User: My target is the head decoration protein from Brucella: MPELIMTPRDEAFLLTEANGFRSRDTITLKQSVSPYLPGSVVALVTGKYELATATNLDDGDEGLAGDLAIVARYTDAIAGDADAAAITGDAEVKDSELVLDGSIDIDDVVPLLAAKGIKVRGTV
My starting nanobody is: EVQLVESGGGVVQPGGSLRLSCVASRIIISKHRMAWYRQTPGNQRDWLATIFKRGFIAYADSVKGRFTVSRDNAKNTVYLQMNSLRPEDTALYYCRDKRDDYWGQGTLVTVSS

Co-folded model of the target and the binder:
Amino acid sequence: MPELIMTPRDEAFLLTEANGFRSRDTITLKQSVSPYLPGSVVALVTGKYELATATNLDDGDEGLAGDLAIVARYTDAIAGDADAAAITGDAEVKDSELVLDGSIDIDDVVPLLAAKGIKVRGTV
Amino acid sequence: EVQLVESGGGVVQPGGSLRLSCVASRIIISKHRMAWYRQTPGNQRDWLATIFKRGFIAYADSVKGRFTVSRDNAKNTVYLQMNSLRPEDTALYYCRDKRDDYWGQGTLVTVSS
Repeated sequence: MPELIMTPRDEAFLLTEANGFRSRDTITLKQSVSPYLPGSVVALVTGKYELATATNLDDGDEGLAGDLAIVARYTDAIAGDADAAAITGDAEVKDSELVLDGSIDIDDVVPLLAAKGIKVRGTV
Repeated sequence: EVQLVESGGGVVQPGGSLRLSCVASRIIISKHRMAWYRQTPGNQRDWLATIFKRGFIAYADSVKGRFTVSRDNAKNTVYLQMNSLRPEDTALYYCRDKRDDYWGQGTLVTVSS
């Protein structure tokens, strides 16, 4: 019996999206020590995406403004880099379903996501 | 150690304006995300605005169009220009270095009704 991992359901963070062709891309996720969960906010660093952190948001402000994405589905990149579907624009998402690194707050990413047309909405 | 010192608070009538300053020492503000918050008694601090390293500025909906953030890198200072002030804007206003998570002591703004 395979081991079950208690993770958010794929795309649970997503409330609405425009046309899927315009809101999604395939991105390369950098190898990581743990899987990328649905709703993980990732930042572009030297051609690959990794979990957005206080460091890569500051160091990459010049390259990262508008370069955030949200991982759509559970993606295992432990053995190496992995390609994944991600929300890259023109969508609405639930703030409570986003997965953020512990070094950043929601207010660090909301305005950057808004710049890509990704609206973060509060749950009731 | 890092110090952030807010100033410019005071008493103002509704519809008035104030400009707050946050002077930083031991950091270079142009290399840090800097933010403004406010706090009323008994409540958590509310985020108002962030100025990012490259100069992109984001505002909370509650202040968008009335408040403006700027910085003067030569003076190592971040400003909050507050226009069309309302009684609801009465609060203790804080500057925050979001890169290293330092806070200033706050400056009080009172908008009398």
How does it sit?

Advisor: All structures and outcomes here are computed predictions, not measurements. Numbering runs sequentially along each chain. The binder's Arg33 in CDR1 and Arg96, Lys98 and Arg99 in CDR3 form salt bridges with an acidic target patch: Asp58, Asp105, Asp107 and Asp108. CDR2 covers the target's Pro111 and Leu112, while framework Tyr37 and Trp47 meet target Asp107.

User: The binder's Lys98 pairs with target Asp107 and Asp108, and its Arg99 with target Asp58. Does glutamate in place of Lys98, with tyrosine in place of Arg99, reduce affinity?

Advisor: Yes, predicted affinity decreases, and no reliable pose emerges. Trading two positive charges for one negative probably suits these aspartates poorly. The start remains the running best.

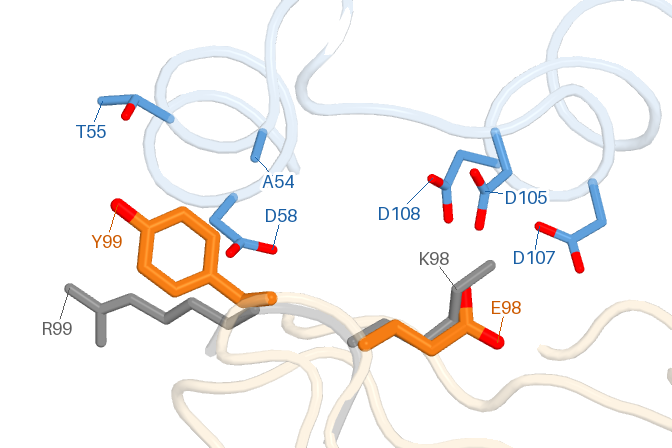
Glutamate 98 and tyrosine 99 overlaid near target Asp58, Asp107 and Asp108, with old side chains gray, new ones orange and target residues blue. Only one of the repeated predictions is pictured each time, with dashes for its possible hydrogen bonds; the text counts only contacts that most of the models share.

User: The binder's Phe52 touches target Leu112, and its Lys53 target Asp58. Briefly: glutamate in place of Phe52, leucine in place of Lys53, and binding?

Advisor: They impair predicted binding, leaving the pose uncertain. Lost aromatic packing and a more negative loop could both contribute.

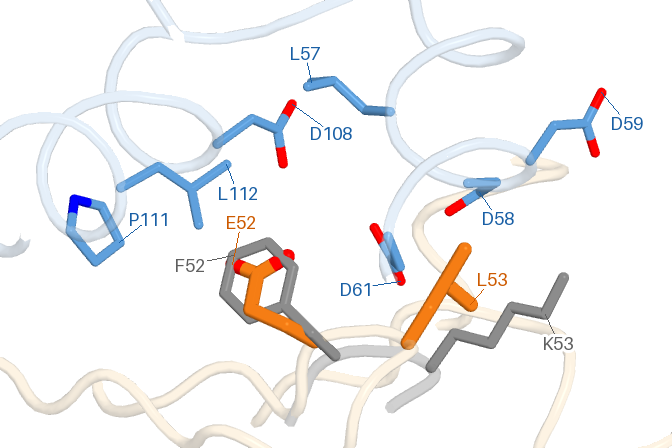
Glutamate 52 and leucine 53 overlaid near target Asp58 and Leu112.

User: Again at the contacts with target Leu112 and Asp58, is binding better with tryptophan in place of Phe52 and aspartate in place of Arg99, or not?

Advisor: Better, yes, as modelled, and this design becomes the running best. Trp52 lies against target Ala54, Leu57, Asp58 and Asp108, while Asp99 makes no lasting contact. Binder Arg33 trades its bridge to target Asp58 for a hydrogen bond to the target's Ser103 backbone, and binder Arg54 gains one to the Asp58 backbone. The broader ring may fit better, though neither mutation is isolated.

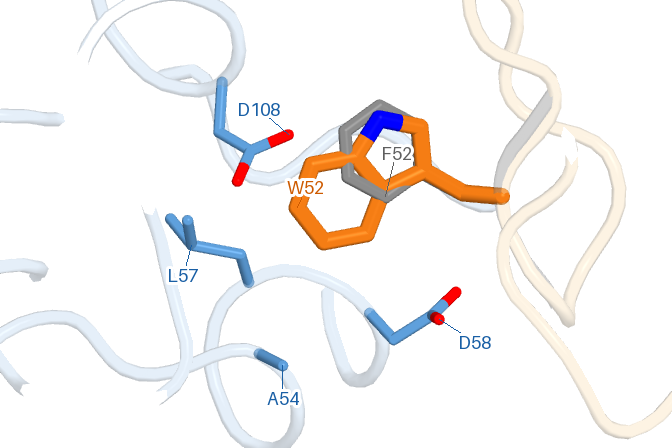
Tryptophan in place of Phe52, beside target Ala54, Leu57, Asp58 and Asp108.

User: Binder Arg33 now contacts target Ala54, Ser103 and Asp108, and binder Arg96 pairs with target Asp105. Does serine in place of both arginines reduce affinity?

Advisor: Yes, computed affinity falls sharply, with no dependable pose. Serine presumably lacks the reach and charge for either salt bridge.

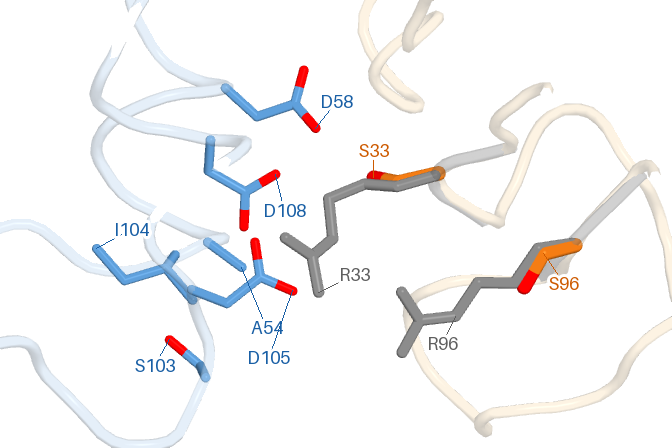
Serines 33 and 96 overlaid near target Ser103, Asp105 and Asp108.

User: The binder's Trp52 packs around target Leu57, while its Tyr59 has no stable contact. Briefly: lysine in place of Trp52, valine in place of Tyr59, and binding?

Advisor: They greatly impair modelled binding, and placement is unresolved. Losing the ring's packing is plausible, although valine could disturb the nanobody itself.

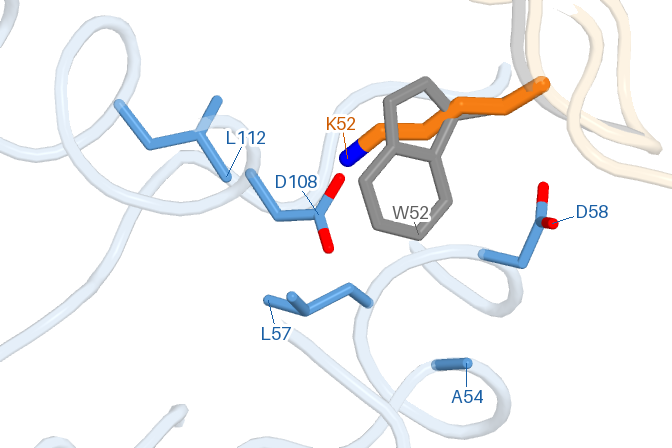
Lysine in place of Trp52, overlaid near target Leu57 and Asp108.

User: Binder Arg33 bridges to target Asp108, and binder Ala58 touches target Pro111. Is binding better with tyrosine in place of Arg33 and leucine in place of Ala58, or not?

Advisor: It's predicted to be much worse, without a trustworthy pose. Tyrosine removes the charge, and leucine might crowd the proline.

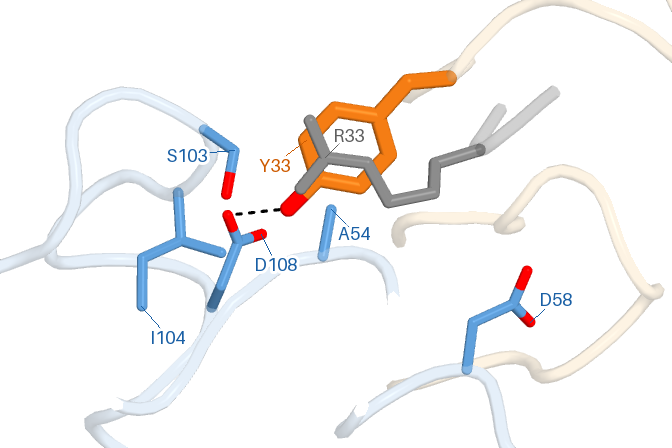
Tyrosine in place of Arg33, near target Ser103 and Asp108.

User: The binder's Arg33 and Trp52 both touch target Ala54 and Asp108. Does methionine in place of Arg33, with tyrosine in place of Trp52, reduce affinity?

Advisor: Yes, expected affinity drops steeply. The new contacts are uncertain, but methionine cannot form a salt bridge, and tyrosine may cover less surface.

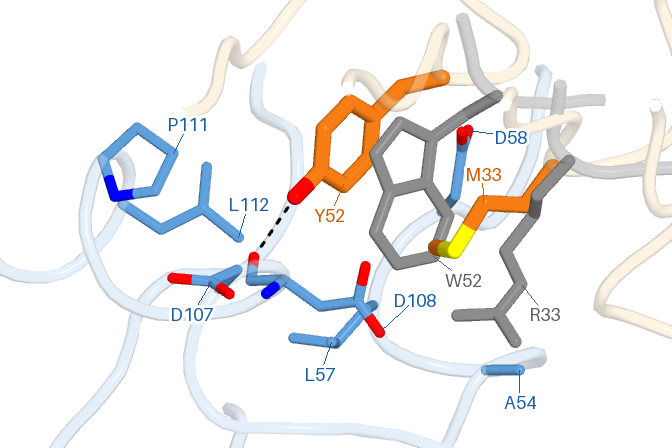
Methionine 33 and tyrosine 52 near target Ala54, Leu57 and Asp108.

User: Binder Arg33 bonds to the target's Ser103 backbone, and binder Phe56 rests on target Leu64. Briefly: lysine in place of Arg33, leucine in place of Phe56, and binding?

Advisor: They severely impair predicted binding, and no clear pose forms. Charge is preserved, so arginine's branched hydrogen-bonding tip, the aromatic ring, or both seem to matter.

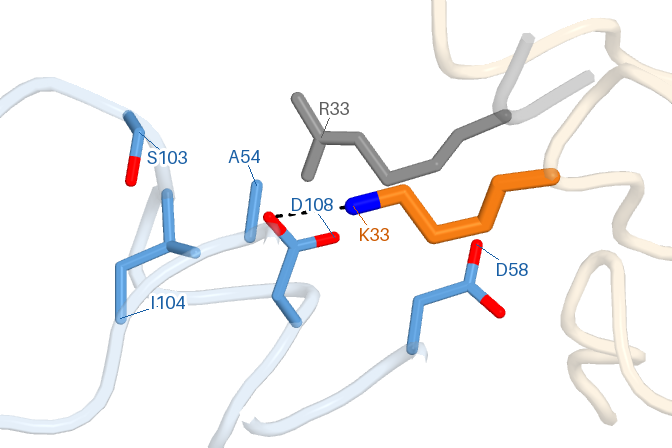
Lysine in place of Arg33, near target Ser103 and Asp108.

User: At those same contacts, is binding better with alanine in place of Arg33 and lysine in place of Phe56, or not?

Advisor: No, it's computed to be far worse, with the pose in doubt. A positive charge at 56 apparently cannot compensate for the side chains removed.

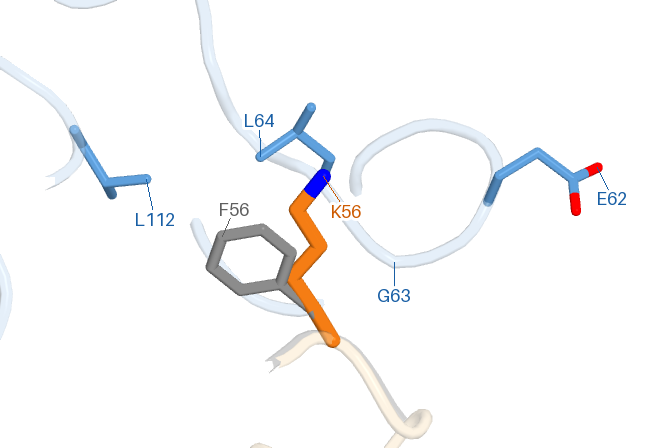
Lysine in place of Phe56, overlaid near target Glu62, Gly63 and Leu64.

User: The binder's Arg33 pairs with target Asp108, and its Arg54 hydrogen-bonds to target Asp58. Does glutamate in place of Arg33, with leucine in place of Arg54, reduce affinity?

Advisor: Yes, modelled affinity decreases greatly, and the arrangement is unclear. Glutamate probably repels the aspartates, and leucine's side chain cannot hydrogen-bond.

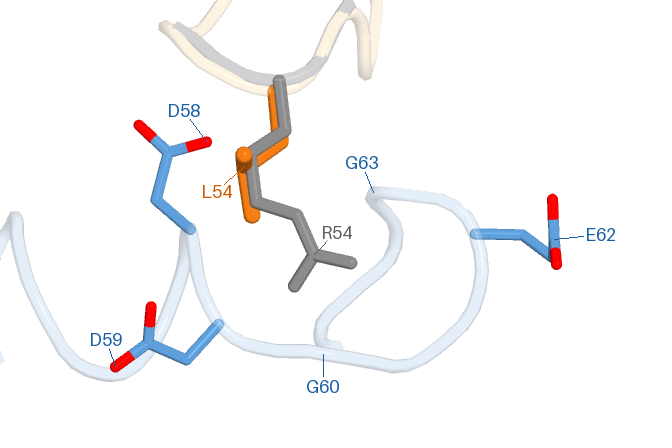
Leucine in place of Arg54, overlaid near target Asp58 and Asp59.

User: Binder Arg54 meets target Asp58, while binder Lys98 now bridges target Asp105 and Asp108. Briefly: lysine in place of Arg54, leucine in place of Lys98, and binding?

Advisor: They strongly impair predicted binding, giving no convincing pose. Losing two salt bridges seems a likelier cause than the conservative mutation at 54.

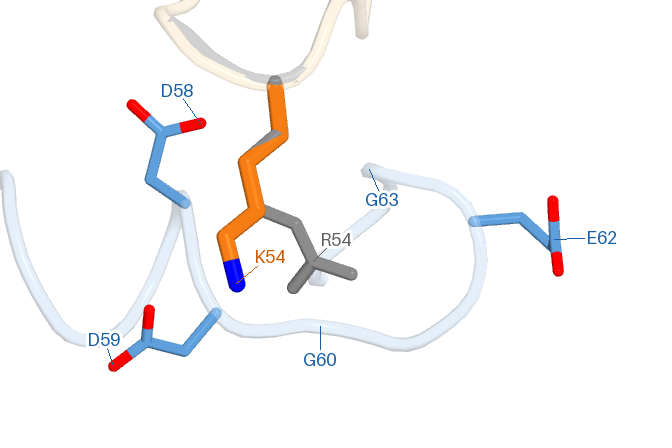
Lysine in place of Arg54, overlaid near target Asp58 and Asp59.

User: Returning to the arginines holding target Asp108 and Asp58, is binding better with asparagine in place of Arg33 and lysine in place of Arg54, or not?

Advisor: No, it's expected to be much worse, and the contacts are unresolved. Short, neutral asparagine is probably a poor substitute opposite an aspartate.

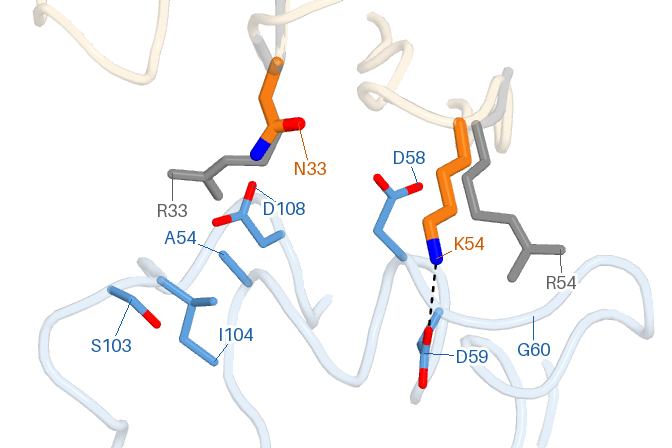
Asparagine 33 and lysine 54 near target Asp58, Ser103 and Asp108.

User: The binder's Arg54 lies on target Asp58, and its Ala58 on target Pro111. Does lysine in place of Arg54, with threonine in place of Ala58, reduce affinity?

Advisor: No, predicted affinity increases greatly, making this the running best. Lys54 keeps a backbone hydrogen bond to target Asp58 and adds a salt bridge to target Asp59, while Thr58 still touches the proline. Either mutation could supply the gain. It also suggests that the earlier Lys54 designs suffered from their other mutations.

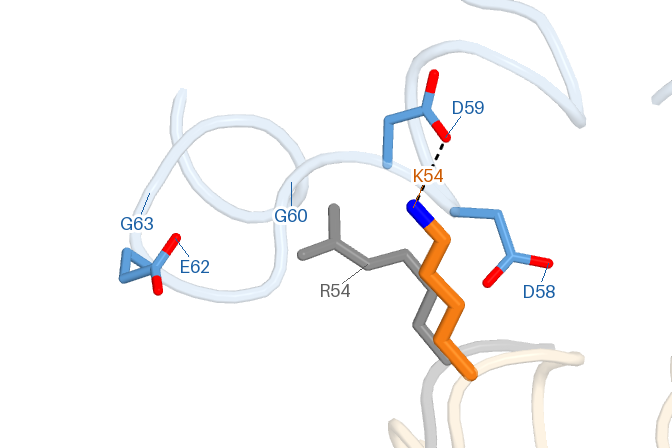
Lysine in place of Arg54, beside target Asp58 and Asp59.

User: The binder's Arg33 and Arg96 still pair with target Asp108 and Asp105. Does valine in place of both reduce affinity?

Advisor: Yes, computed affinity plunges, with no credible pose. As with serine, the missing salt bridges are the likely cause.

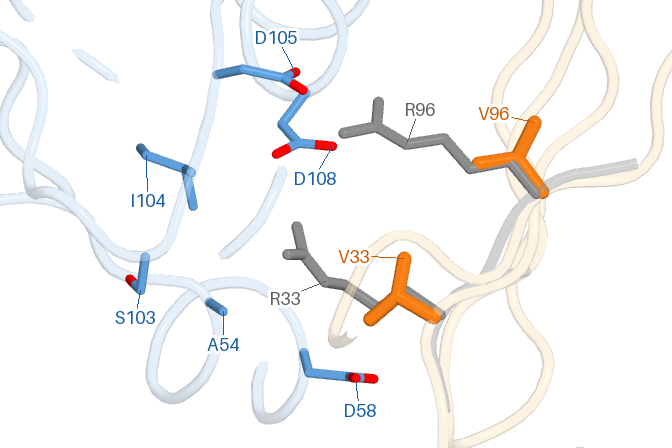
Valines 33 and 96 overlaid near target Asp105 and Asp108.

User: Binder Trp52 covers target Leu57, Asp58 and Asp108, sharing the last with binder Arg33. Briefly: methionine in place of Arg33, serine in place of Trp52, and binding?

Advisor: They badly impair modelled binding, and placement is uncertain. This design probably sacrifices both charge pairing and packing.

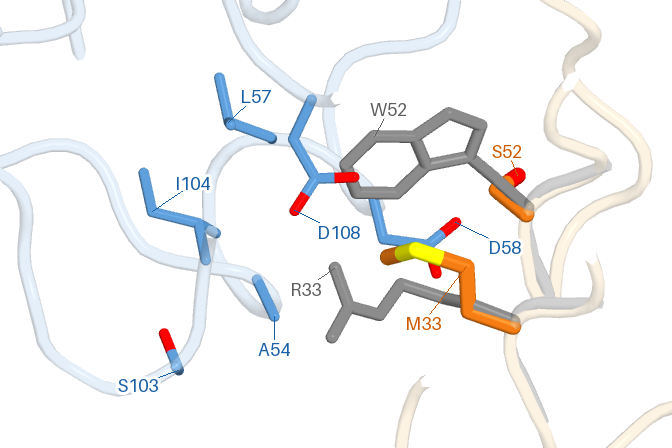
Methionine 33 and serine 52 overlaid near target Leu57, Asp58 and Asp108.

User: The binder's Thr58 touches target Pro111, and its Arg96 bridges to target Asp105. Is binding better with glutamate in place of Thr58 and leucine in place of Arg96, or not?

Advisor: No, it's predicted to be worse. Glu58 touches target Leu64, Pro111 and the like-charged Asp108, while Leu96 finds no consistent partner. Binder Lys54 loses its bonds to target Asp58 and Asp59. Repulsion and lost bridges seem to outweigh extra packing by binder Trp52 and Phe56.

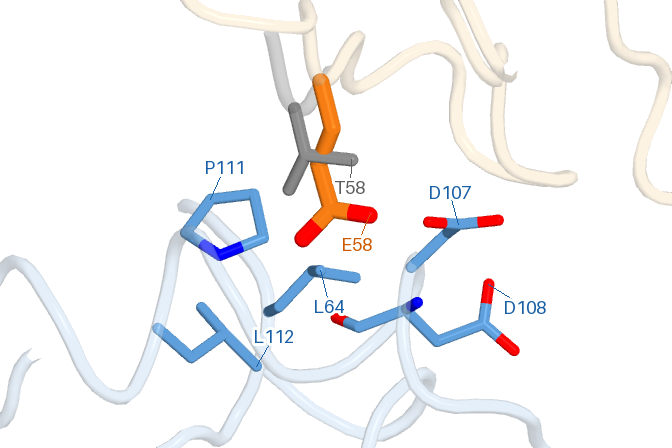
Glutamate in place of Thr58, beside target Leu64, Asp108 and Pro111.

User: Binder Lys53 touches target Asp58 and makes a backbone hydrogen bond to it, while binder Ile57 has no regular contact. Does arginine in place of Lys53, with threonine in place of Ile57, reduce affinity?

Advisor: No, expected affinity increases, and this becomes the running best. Arg53 keeps those contacts, adding a salt bridge to target Asp58 and a hydrogen bond to the target's Ala54 backbone. Thr57 makes no stable contact, so arginine is the likelier contributor, though it isn't tested alone.

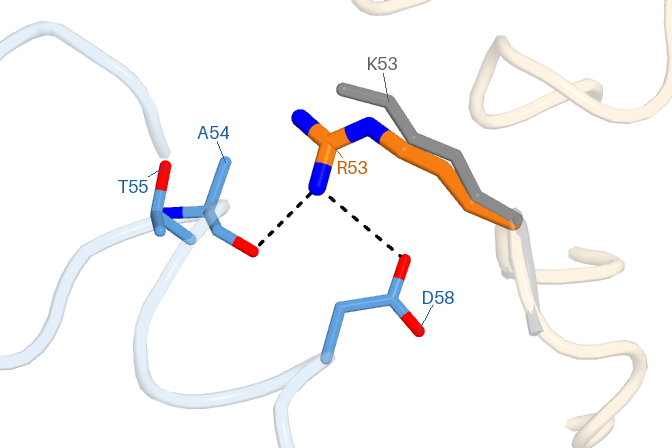
Arginine in place of Lys53, beside target Ala54 and Asp58.

User: Binder Arg33 holds target Ala54, Ser103 and Asp108, and Arg53 has those new bonds. Briefly: leucine in place of Arg33, histidine in place of Arg53, and binding?

Advisor: They greatly impair predicted binding. Leu33 only grazes those three residues, and His53 keeps just the backbone bond to target Asp58. Both likely lack the necessary reach and charge.

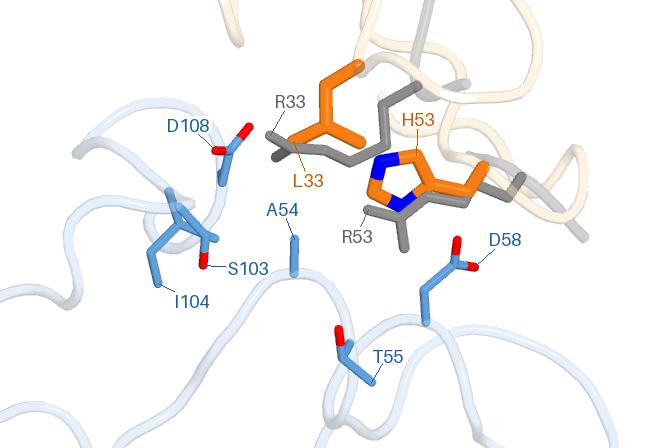
Leucine 33 and histidine 53 near target Ala54, Asp58, Ser103 and Asp108.

User: Which design is best overall?

Advisor: The one carrying Trp52, Arg53, Lys54, Thr57, Thr58 and Asp99: EVQLVESGGGVVQPGGSLRLSCVASRIIISKHRMAWYRQTPGNQRDWLATIWRKGFTTYADSVKGRFTVSRDNAKNTVYLQMNSLRPEDTALYYCRDKDDDYWGQGTLVTVSS
It is predicted to bind far better than the start, with moderate confidence in its interface.

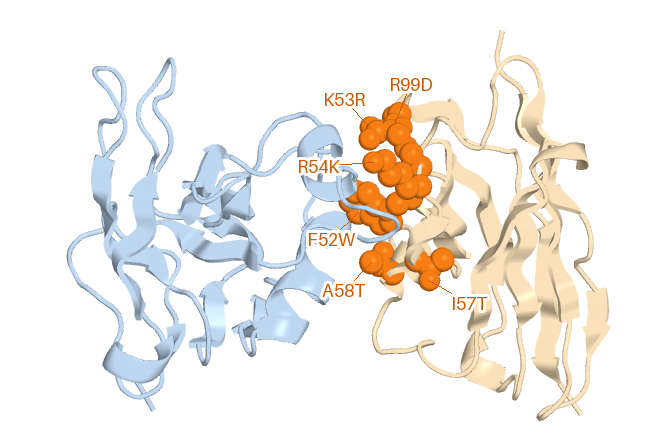
The final complex, with the target pale blue, the binder pale orange and mutated side chains as orange spheres.

User: What does this target want from a binder?

Advisor: The predictions favor long, positive side chains facing its aspartates: binder Arg33 at target Asp108, Arg53 at target Asp58, Lys54 at target Asp59, and Arg96 and Lys98 at target Asp105, with Lys98 also reaching Asp108. They also favor packing: a broad ring at binder position 52 against target Leu57, Phe56 on target Leu64, and Trp47 and compact Thr58 on target Pro111.

They disfavor acidic residues facing this patch and neutral replacements for these salt bridges, although aspartate is tolerated at 99, where it makes no lasting contact. Every design replacing Arg33 or Trp52 is predicted to bind far worse, even with lysine at 33. Because the mutations come in pairs, each position's individual role remains an inference.